# Reading the interface between a minibinder and a DUF7770 domain

The target is a DUF7770 domain-containing protein from the fungal family Aspergillaceae, and the binder is a 74-residue miniprotein. Every structure and binding outcome here comes from computer prediction rather than measurement.

Target sequence: MSTSPIHYIPQSRTPQILSQKIHHIIACPHAQVPVGTTKRTNHWCFYLSTSETTCVALDCQPSHTVASSVLVGGSKAYVILSELSAPAGSDALLEFAVAVDVRAGLRVGDVVDVLVENGRERYEFDADGVGCRFWVTGVLELLLRVGVLVDGRQVEQAKAVVKRLWPEGTDLELDQGVCY

Starting binder: MTLKERAAVVRAQIIEVDGKKRKAFAAHRAAIGDERKQKAIDNDIDPLYDQAEALIKEYLELKRQIKEEEAREQ

The predicted pose of the binder on its target:
């Protein structure tokens, strides 16, 4: 049925999700998860703040079931948009989230269009399934380059924060995935 | 109950509905690729959005009334 790696949850809300104006984008780490036996990482998700009472999550997740064409043992990503009232969740580490300013007048759909035009919805994770931070930093760079984001210092600060393990704040190299 | 207390109750209800949405999202994500299961989960999610819209409308009206009350007390 759907061949697009972009999913809207629920699908019936797609027009409402895409039409919302964005105030700013928040990149937010979620609680640590293990990688193998000795490493830990955070999953990072974007939250597009759209009103006092609404945000749209933009979340790049490994499918685990759709095999990567390039990375042995890896899987293709799903890029998932869903509407929420706030970025808070039981495992969100909001105190370490970073906000970046968006050019006035843009809608969620404009961000999605930039991602699709630049192939960022076509992403693959390695066998560990933890390459979301590489995707997040790459998307921040793209959005700055095309003028969706307006403050390069905010983007450099956000990238620095994404490259750390939270809540400890220790350095964590990016686990790389690949666009296809 | 004061207008502010009523608004706090409604805000808590919005947050509770958000928690239900997040649980349903996890199930939907696990079901990507299974159209029937995704549709069933979407049917469970849609009423949560209807509930949230009603609560948000009530919350925003309470916020408007609070602002009017504060203006009269100046």
């Amino acid at each position: 049925m759907s061949t697009s790696p972009i999913h809207y949850i629920p699908q019936s809300r797609t027009p409402q999700i895409l039409s919302q104006k964005i105030h700013h984008i928040i990149a937010c780490p979620h609680a640590q998860v293990p990688v193998g036996t000795t490493k830990r990482t955070n999953h990072w998700c974007f939250y597009l703040s759209t009103s006092e009472t609404t945000c749209v999550a933009l979340d790049c997740q490994p499918s685990h079931t759709v095999a990567s064409s390039v990375l042995v043992g890896g899987s293709k990503a799903y890029v998932i948009l869903s509407e929420l009232s706030a970025p808070a969740g039981s495992d969100a580490l909001l105190e370490f989230a970073v906000a970046v300013d968006v050019r006035a007048g843009l809608r969620v759909g404009d961000v999605v269009d930039v991602l699709v035009e630049n192939g960022r919805e076509r992403y693959e994770f390695d066998a560990d399934g933890v390459g979301c931070r590489f995707w997040v930093t790459g998307v921040l760079e793209l959005l700055l380059r095309v003028g969706v984001l307006v403050d390069g210092r905010q983007v450099e600060q956000a990238k620095a924060v994404v490259k750390r393990l939270w809540p400890e704040g220790t350095d964590l190299e990016l686990d790389q995935g690949v666009c296809y | 109950m004061t207008l502010k207390e009523r608004a706090a109750v409604v805000r808590a209800q919005i947050i509770e509905v958000d928690g239900k949405k997040r649980k349903a999202f996890a199930a939907h994500r696990a079901a990507i690729g299974d159209e029937r299961k995704q549709k069933a989960i979407d049917n469970d999610i849609d009423p949560l959005y209807d509930q949230a819209e009603a609560l948000i409308k009530e919350y925003l009206e309470l916020k408007r009334q609070i602002k009017e009350e504060e203006a009269r007390e100046q």

The binder meets the target with two helices joined by a loop. On the first helix, Asp18 hydrogen-bonds to the target's Ser85 and Ala86, Arg22 reaches the backbone of Pro87 and Ala88, and Phe25 lies against Ile9, Ser82 and Leu84. In the loop, Ile32 touches the target's His7 and Tyr78. On the second helix, Tyr49 rests against the target's Pro10, Arg13 and Glu83, while Glu53 and Lys63 form salt bridges with Arg13 and Glu52, respectively.

Each step makes replacements in the running best, which at first is this starting design.

## Step 1: Positions 29, 42 and 53

If the binder is given arginine 29 to tyrosine, aspartate 42 to tryptophan and glutamate 53 to methionine, it will likely bind far worse. The model finds no reliable placement for it.

Arg29 normally lies against the target's Gln61 and Ile80, and Asp42 hydrogen-bonds to the Gln11 backbone. Large rings may fit these sites poorly, and methionine cannot keep the salt bridge to Arg13. The starting design stays.

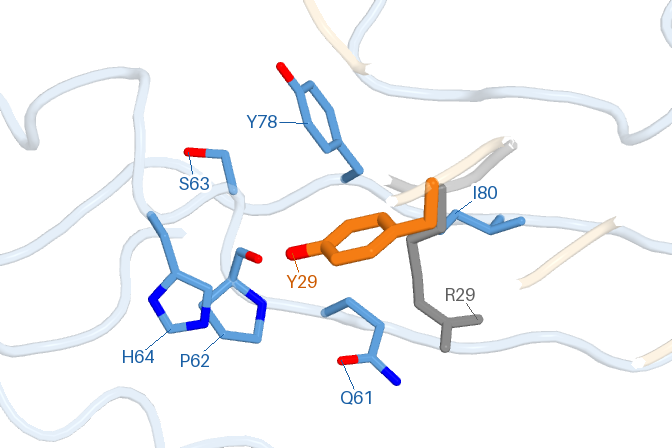
Arginine 29 to tyrosine, overlaid on the earlier pose near target Gln61, Tyr78 and Ile80, with the old side chain gray, the new one orange and target residues blue. In every panel, a dashed line is a polar contact in that particular model; the text follows the consensus of the predictions, so the two can differ.

## Step 2: Positions 56 and 64

With isoleucine 56 to arginine and arginine 64 to lysine, predicted affinity rises far above the running best.

Ile56, on the second helix, only rests against the target's Thr53. The longer, positively charged arginine also reaches Thr54, forms a salt bridge with Glu83, and hydrogen-bonds to Ser85 and the Thr53 backbone. Elsewhere, the binder's Lys21 gains a bond to the Glu83 backbone, and Asp46 pairs with Arg13. Position 64 has no lasting target contact in either form, so Arg56 is the likelier cause, though it is not tested alone. Both replacements carry forward.

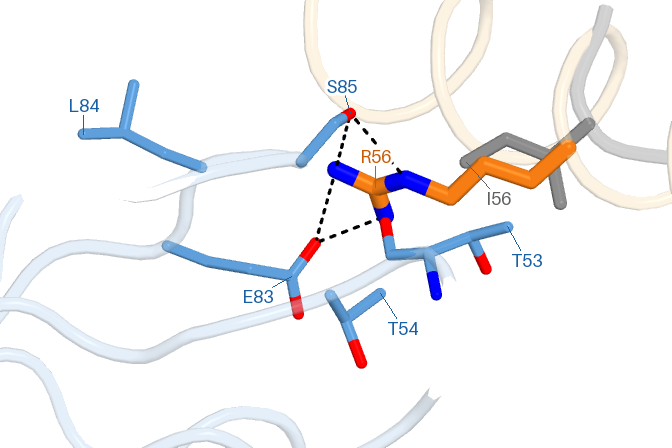
Isoleucine 56 to arginine, with target Thr53, Glu83 and Ser85.

## Step 3: Positions 28, 45 and 60

The variant with histidine 28 to aspartate, isoleucine 45 to valine and leucine 60 to alanine roughly parallels the running best in predicted binding.

Asp28 stays against the target's Ile9 and adds a hydrogen bond to His7, while Val45 keeps the contact with Pro10. The short Ala60 no longer reaches Thr53, and the binder's Arg56 lets go of Ser85. Gains and losses may cancel, and nothing is kept.

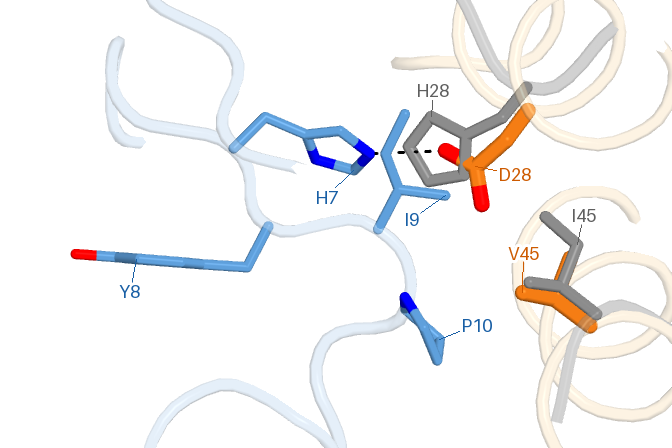
Histidine 28 to aspartate and isoleucine 45 to valine, with target His7, Ile9 and Pro10.

## Step 4: Positions 28 and 56

Should the binder carry histidine 28 to tyrosine and arginine 56 to isoleucine, its predicted affinity falls sharply.

Tyr28 touches the target's Ile9 just as histidine does. Isoleucine at 56, however, retains only the packing on Thr53, and the bonds that Lys21 and Asp46 gained in step 2 disappear. This reversal supports a role for Arg56, although the tyrosine may contribute to the drop. Both replacements are discarded.

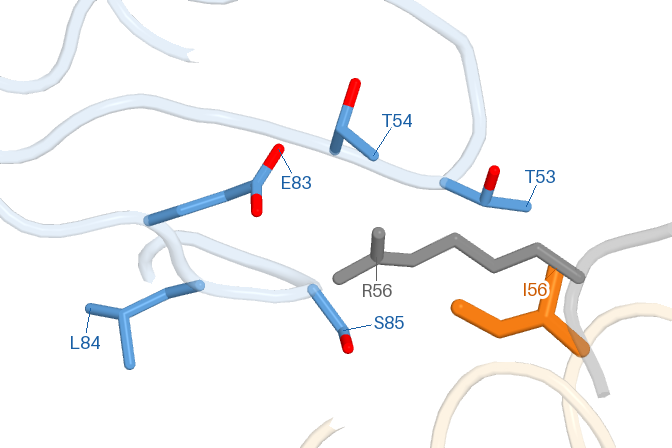
Arginine 56 to isoleucine, with target Thr53, Glu83 and Ser85.

## Step 5: Positions 21, 56 and 60

Given lysine 21 to isoleucine, arginine 56 to glutamate and leucine 60 to alanine, the binder will likely bind far worse. Its position on the target becomes uncertain.

Isoleucine cannot make Lys21's side-chain bond to the target's Glu83 backbone, and Glu56 would bring a negative charge toward that same acidic residue. Ala60 was tolerated in step 3, so the other two are the stronger suspects. None is kept.

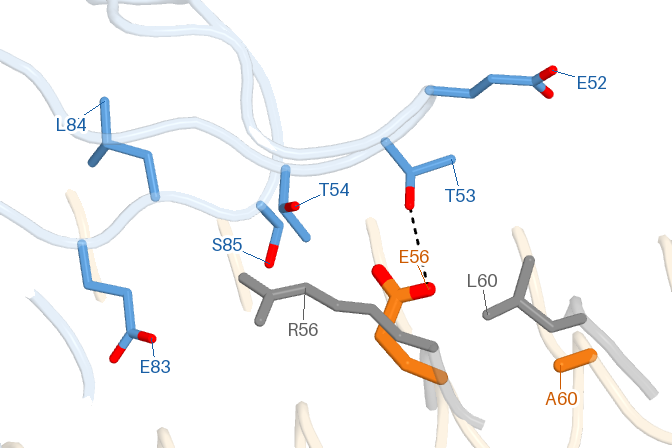
Arginine 56 to glutamate and leucine 60 to alanine, with target Thr53, Glu83 and Ser85.

## Step 6: Positions 28 and 49

With histidine 28 to leucine and tyrosine 49 to methionine, computed affinity drops far below the running best.

Tyr49 spans the target's Ile9, Pro10, Arg13 and Glu83, hydrogen-bonding to the backbone of Ile9 and Glu83. Methionine touches only Arg13. Leu28 reaches Pro10 as well as Ile9, but the binder shifts, and its Asp18 loses contacts with Leu84 and Ser85. A flexible chain may fill this site less well than a broad ring. The running best stands.

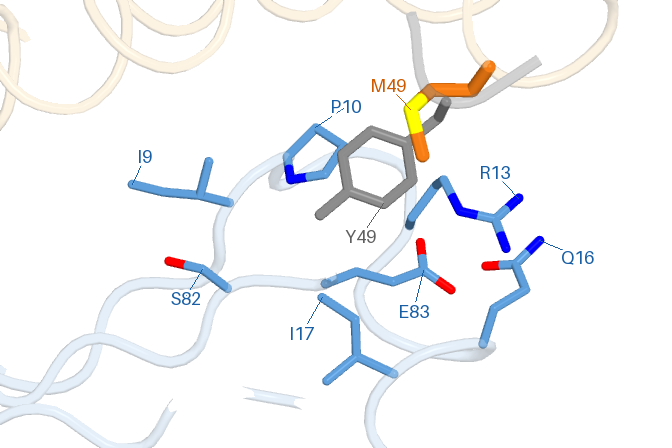
Tyrosine 49 to methionine, with target Ile9, Pro10, Arg13 and Glu83.

## Step 7: Positions 21, 28 and 49

The variant with lysine 21 to arginine, histidine 28 to phenylalanine and tyrosine 49 to phenylalanine is predicted to underperform the running best by a wide margin.

Arg21 adds a salt bridge to the target's Glu83 and a hydrogen bond to Ser85, and Phe28 stays on Ile9. Phe49 keeps most of the ring's packing but, lacking a hydroxyl, loses both backbone bonds. The binder's Glu53 also parts from Arg13 and Gln16. With contacts both gained and lost, the size of the drop is hard to explain. The variant is set aside.

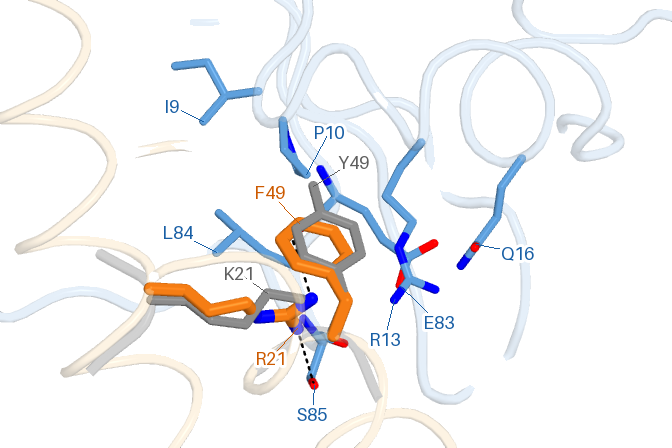
Tyrosine 49 to phenylalanine and lysine 21 to arginine, with target Ile9, Arg13, Glu83 and Ser85.

## Step 8: Positions 35 and 49

Should the binder carry glutamate 35 to glutamine and tyrosine 49 to tryptophan, its expected affinity holds about steady.

Position 35 only grazes the target's Met1 either way. Trp49 also lacks tyrosine's backbone bonds, and Glu53 again loses its partners, so those losses need not be costly. The larger ring extends to the target's Gln16 and Ile17, which may compensate in a way phenylalanine and methionine cannot. Neither replacement is adopted.

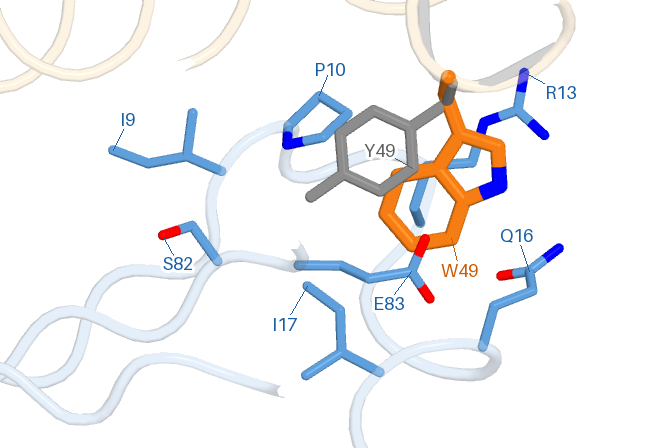
Tyrosine 49 to tryptophan, with target Pro10, Arg13, Gln16 and Ile17.

## Step 9: Positions 22, 46 and 53

If the binder receives arginine 22 to glutamate, aspartate 46 to serine and glutamate 53 to methionine, it will likely bind much more weakly. No dependable pose emerges.

Arg22 donates hydrogen bonds to the backbone of the target's Ala86 and Ala88, which glutamate cannot do in its place. The other replacements remove acids that pair with the target's Arg13. Any of these losses could matter, and all three replacements are dropped.

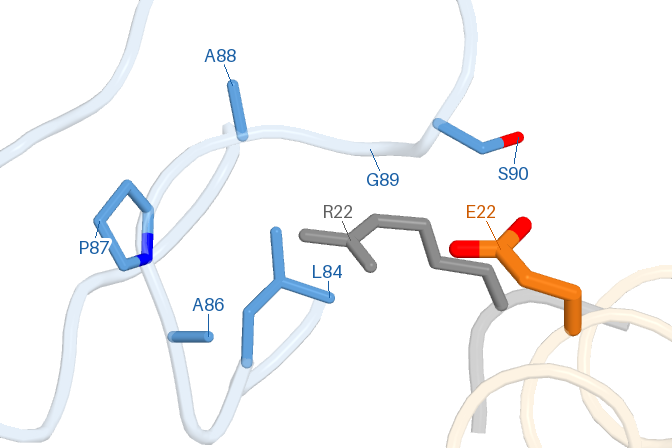
Arginine 22 to glutamate, with target Leu84, Ala86, Ala88 and Gly89.

## Step 10: Positions 32 and 53

With isoleucine 32 to proline and glutamate 53 to glutamine, predicted affinity falls far short of the running best, and the model cannot place the binder with confidence.

Proline could distort the binder's loop, where Ile32 meets the target's His7 and Tyr78. Glutamine keeps glutamate's shape but lacks the charge that attracts Arg13. The two effects cannot be separated, and neither replacement is kept.

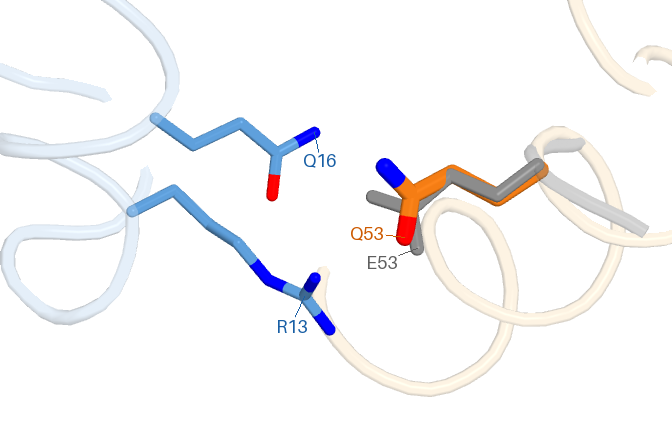
Glutamate 53 to glutamine, overlaid on the earlier pose beside target Arg13 and Gln16.

## Step 11: Positions 22, 25 and 59

The variant with arginine 22 to tyrosine, phenylalanine 25 to leucine and tyrosine 59 to histidine trails the running best badly in predicted binding.

Tyr22 keeps a bond to the target's Ala86 but loses the one to Ala88. The smaller Leu25 holds Ile9 and Leu84 without reaching Ser82 or Glu83, and His59 slips off Thr53. The binder's Asp18 also loses its backbone bonds to Ser85 and Ala86, suggesting a looser grip on that target loop. The running best is unchanged.

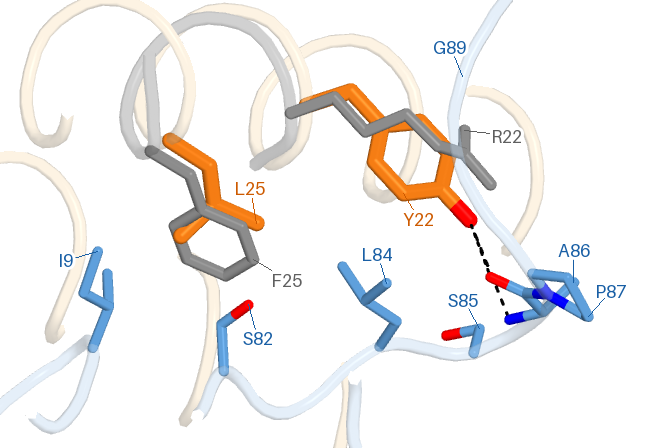
Arginine 22 to tyrosine and phenylalanine 25 to leucine, with target Ile9, Leu84 and Ala86.

## Step 12: Positions 28, 45 and 47

Should the binder carry histidine 28 to aspartate, isoleucine 45 to valine and proline 47 to isoleucine, its predicted affinity rises.

Asp28 stays on the target's Ile9, Val45 touches Ile9 as well as Pro10, and the binder's Arg22 gains a hydrogen bond to the target's Tyr47. Binder position 47 makes no lasting contact, but removing a proline may steady the second helix. Step 3 shared the first two replacements without a gain, so either that removal or keeping Leu60 could make the difference. All three carry forward.

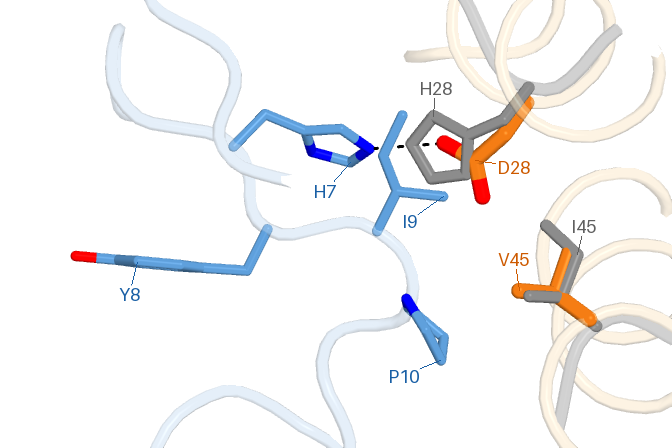
Isoleucine 45 to valine and histidine 28 to aspartate, with target His7, Ile9 and Pro10.

## Step 13: Positions 49 and 53

Given tyrosine 49 to phenylalanine and glutamate 53 to leucine, the binder will likely bind far worse than the new running best. The predicted pose is unreliable.

The pair removes the groups that bond to the target's Ile9 and Glu83 backbone and to Arg13 and Gln16. Unlike tryptophan in step 8, phenylalanine offers no extra surface in return, which may explain the result. Neither replacement stays.

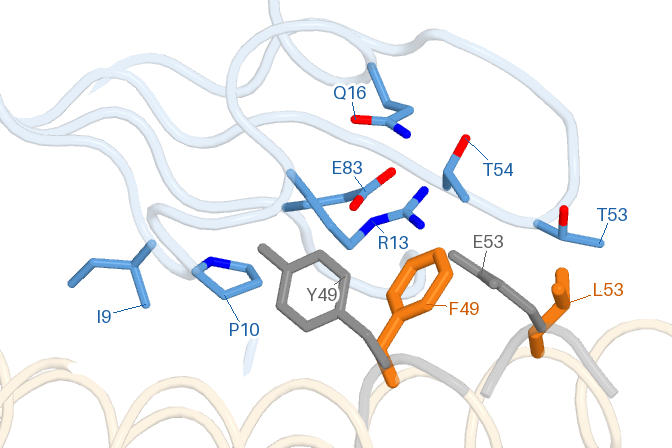
Tyrosine 49 to phenylalanine and glutamate 53 to leucine, with target Ile9, Arg13, Gln16 and Glu83.

## Step 14: Positions 14, 50 and 60

With isoleucine 14 to valine, aspartate 50 to arginine and leucine 60 to isoleucine, computed affinity drops steeply, and no convincing complex forms.

Ile14 only brushes the target's Ser85, and Leu60 rests on Thr53; both replacements there are conservative. Asp50, however, forms a salt bridge with the target's Arg13. Arginine would turn that attraction into repulsion, making it the most plausible cause. The variant is discarded.

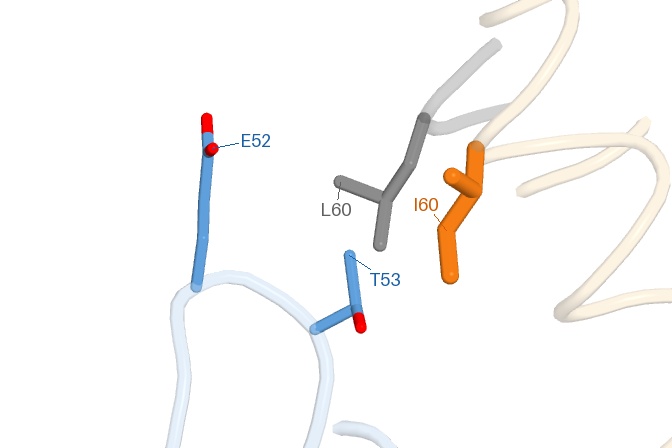
Leucine 60 to isoleucine, with target Glu52 and Thr53.

## Step 15: Positions 18 and 21

The variant with aspartate 18 to leucine and lysine 21 to tyrosine is predicted to underperform the running best by far. The model settles on no clear placement.

Leucine cannot reproduce Asp18's hydrogen bonds to the target's Ser85 and Ala86, and a rigid tyrosine may not reach the Glu83 backbone as lysine does. This stretch of exposed backbone seems to need well-placed polar partners. Both replacements are dropped.

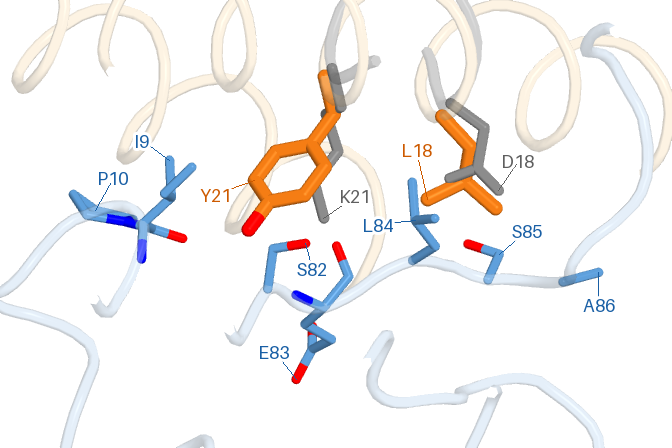
Aspartate 18 to leucine and lysine 21 to tyrosine, overlaid on the earlier pose near target Glu83, Ser85 and Ala86.

## Step 16: Positions 25, 42 and 49

Should the binder carry phenylalanine 25 to leucine, aspartate 42 to arginine and tyrosine 49 to isoleucine, its expected affinity falls a long way. The binding pose is again uncertain.

Both rings that cover the target's Ile9 and Glu83 give way to smaller side chains, while a long, positive one replaces Asp42 beside Pro10. Lost packing is a reasonable explanation, though no single replacement can be blamed. None is kept.

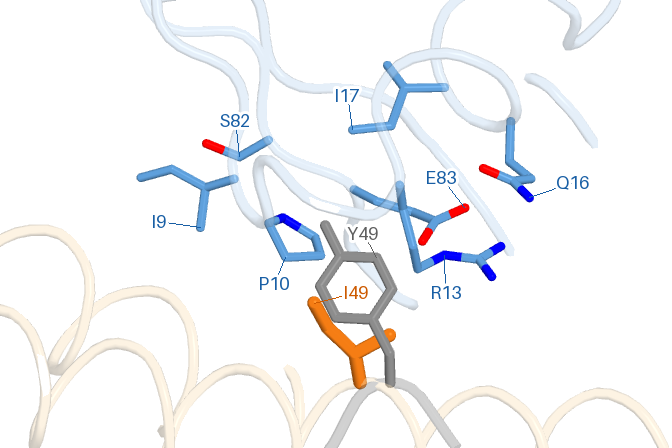
Tyrosine 49 to isoleucine, with target Ile9, Pro10, Arg13 and Glu83.

## The resulting design

The overall best comes from step 12. It carries Arg56 and Lys64 from step 2, plus Asp28, Val45 and Ile47. Its interface is modelled with confidence, and it is predicted to bind far better than the starting design.

Final binder: MTLKERAAVVRAQIIEVDGKKRKAFAADRAAIGDERKQKAIDNDVDILYDQAEALRKEYLELKKQIKEEEAREQ

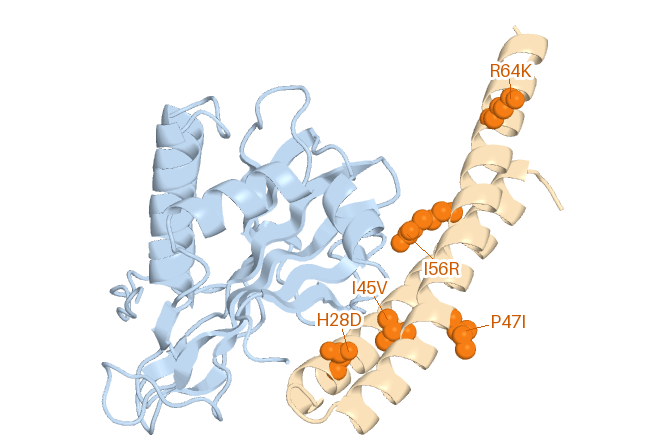
The whole final complex, with the target pale blue, the binder pale orange and side chains that differ from the start as orange spheres.

## What this target wants

Since replacements always came in groups, these preferences are inferences. The predictions favor aromatic rings over the target's Ile9, Pro10 and Ser82 to Leu84: phenylalanine at binder position 25, and tyrosine or the broader tryptophan at 49.

Around those rings, they favor matched polar groups. Arginine at binder position 56 pairs with the target's Glu83 and bridges Thr53 and Ser85. The binder's Asp18, Lys21 and Arg22 hold the backbone running from Glu83 into the next loop, and acids at 46, 50 and 53 surround the target's Arg13. Small side chains suffice at binder positions 28 and 45, and the best design has no proline at 47.

The predictions disfavor variants that shrink the rings at 25 or 49, put a nonpolar or acidic residue at 56, or replace the polar groups at 18, 21 and 22. Above all, they favor keeping the acids that face Arg13: every variant that replaces one, always alongside other changes, loses a reliable pose.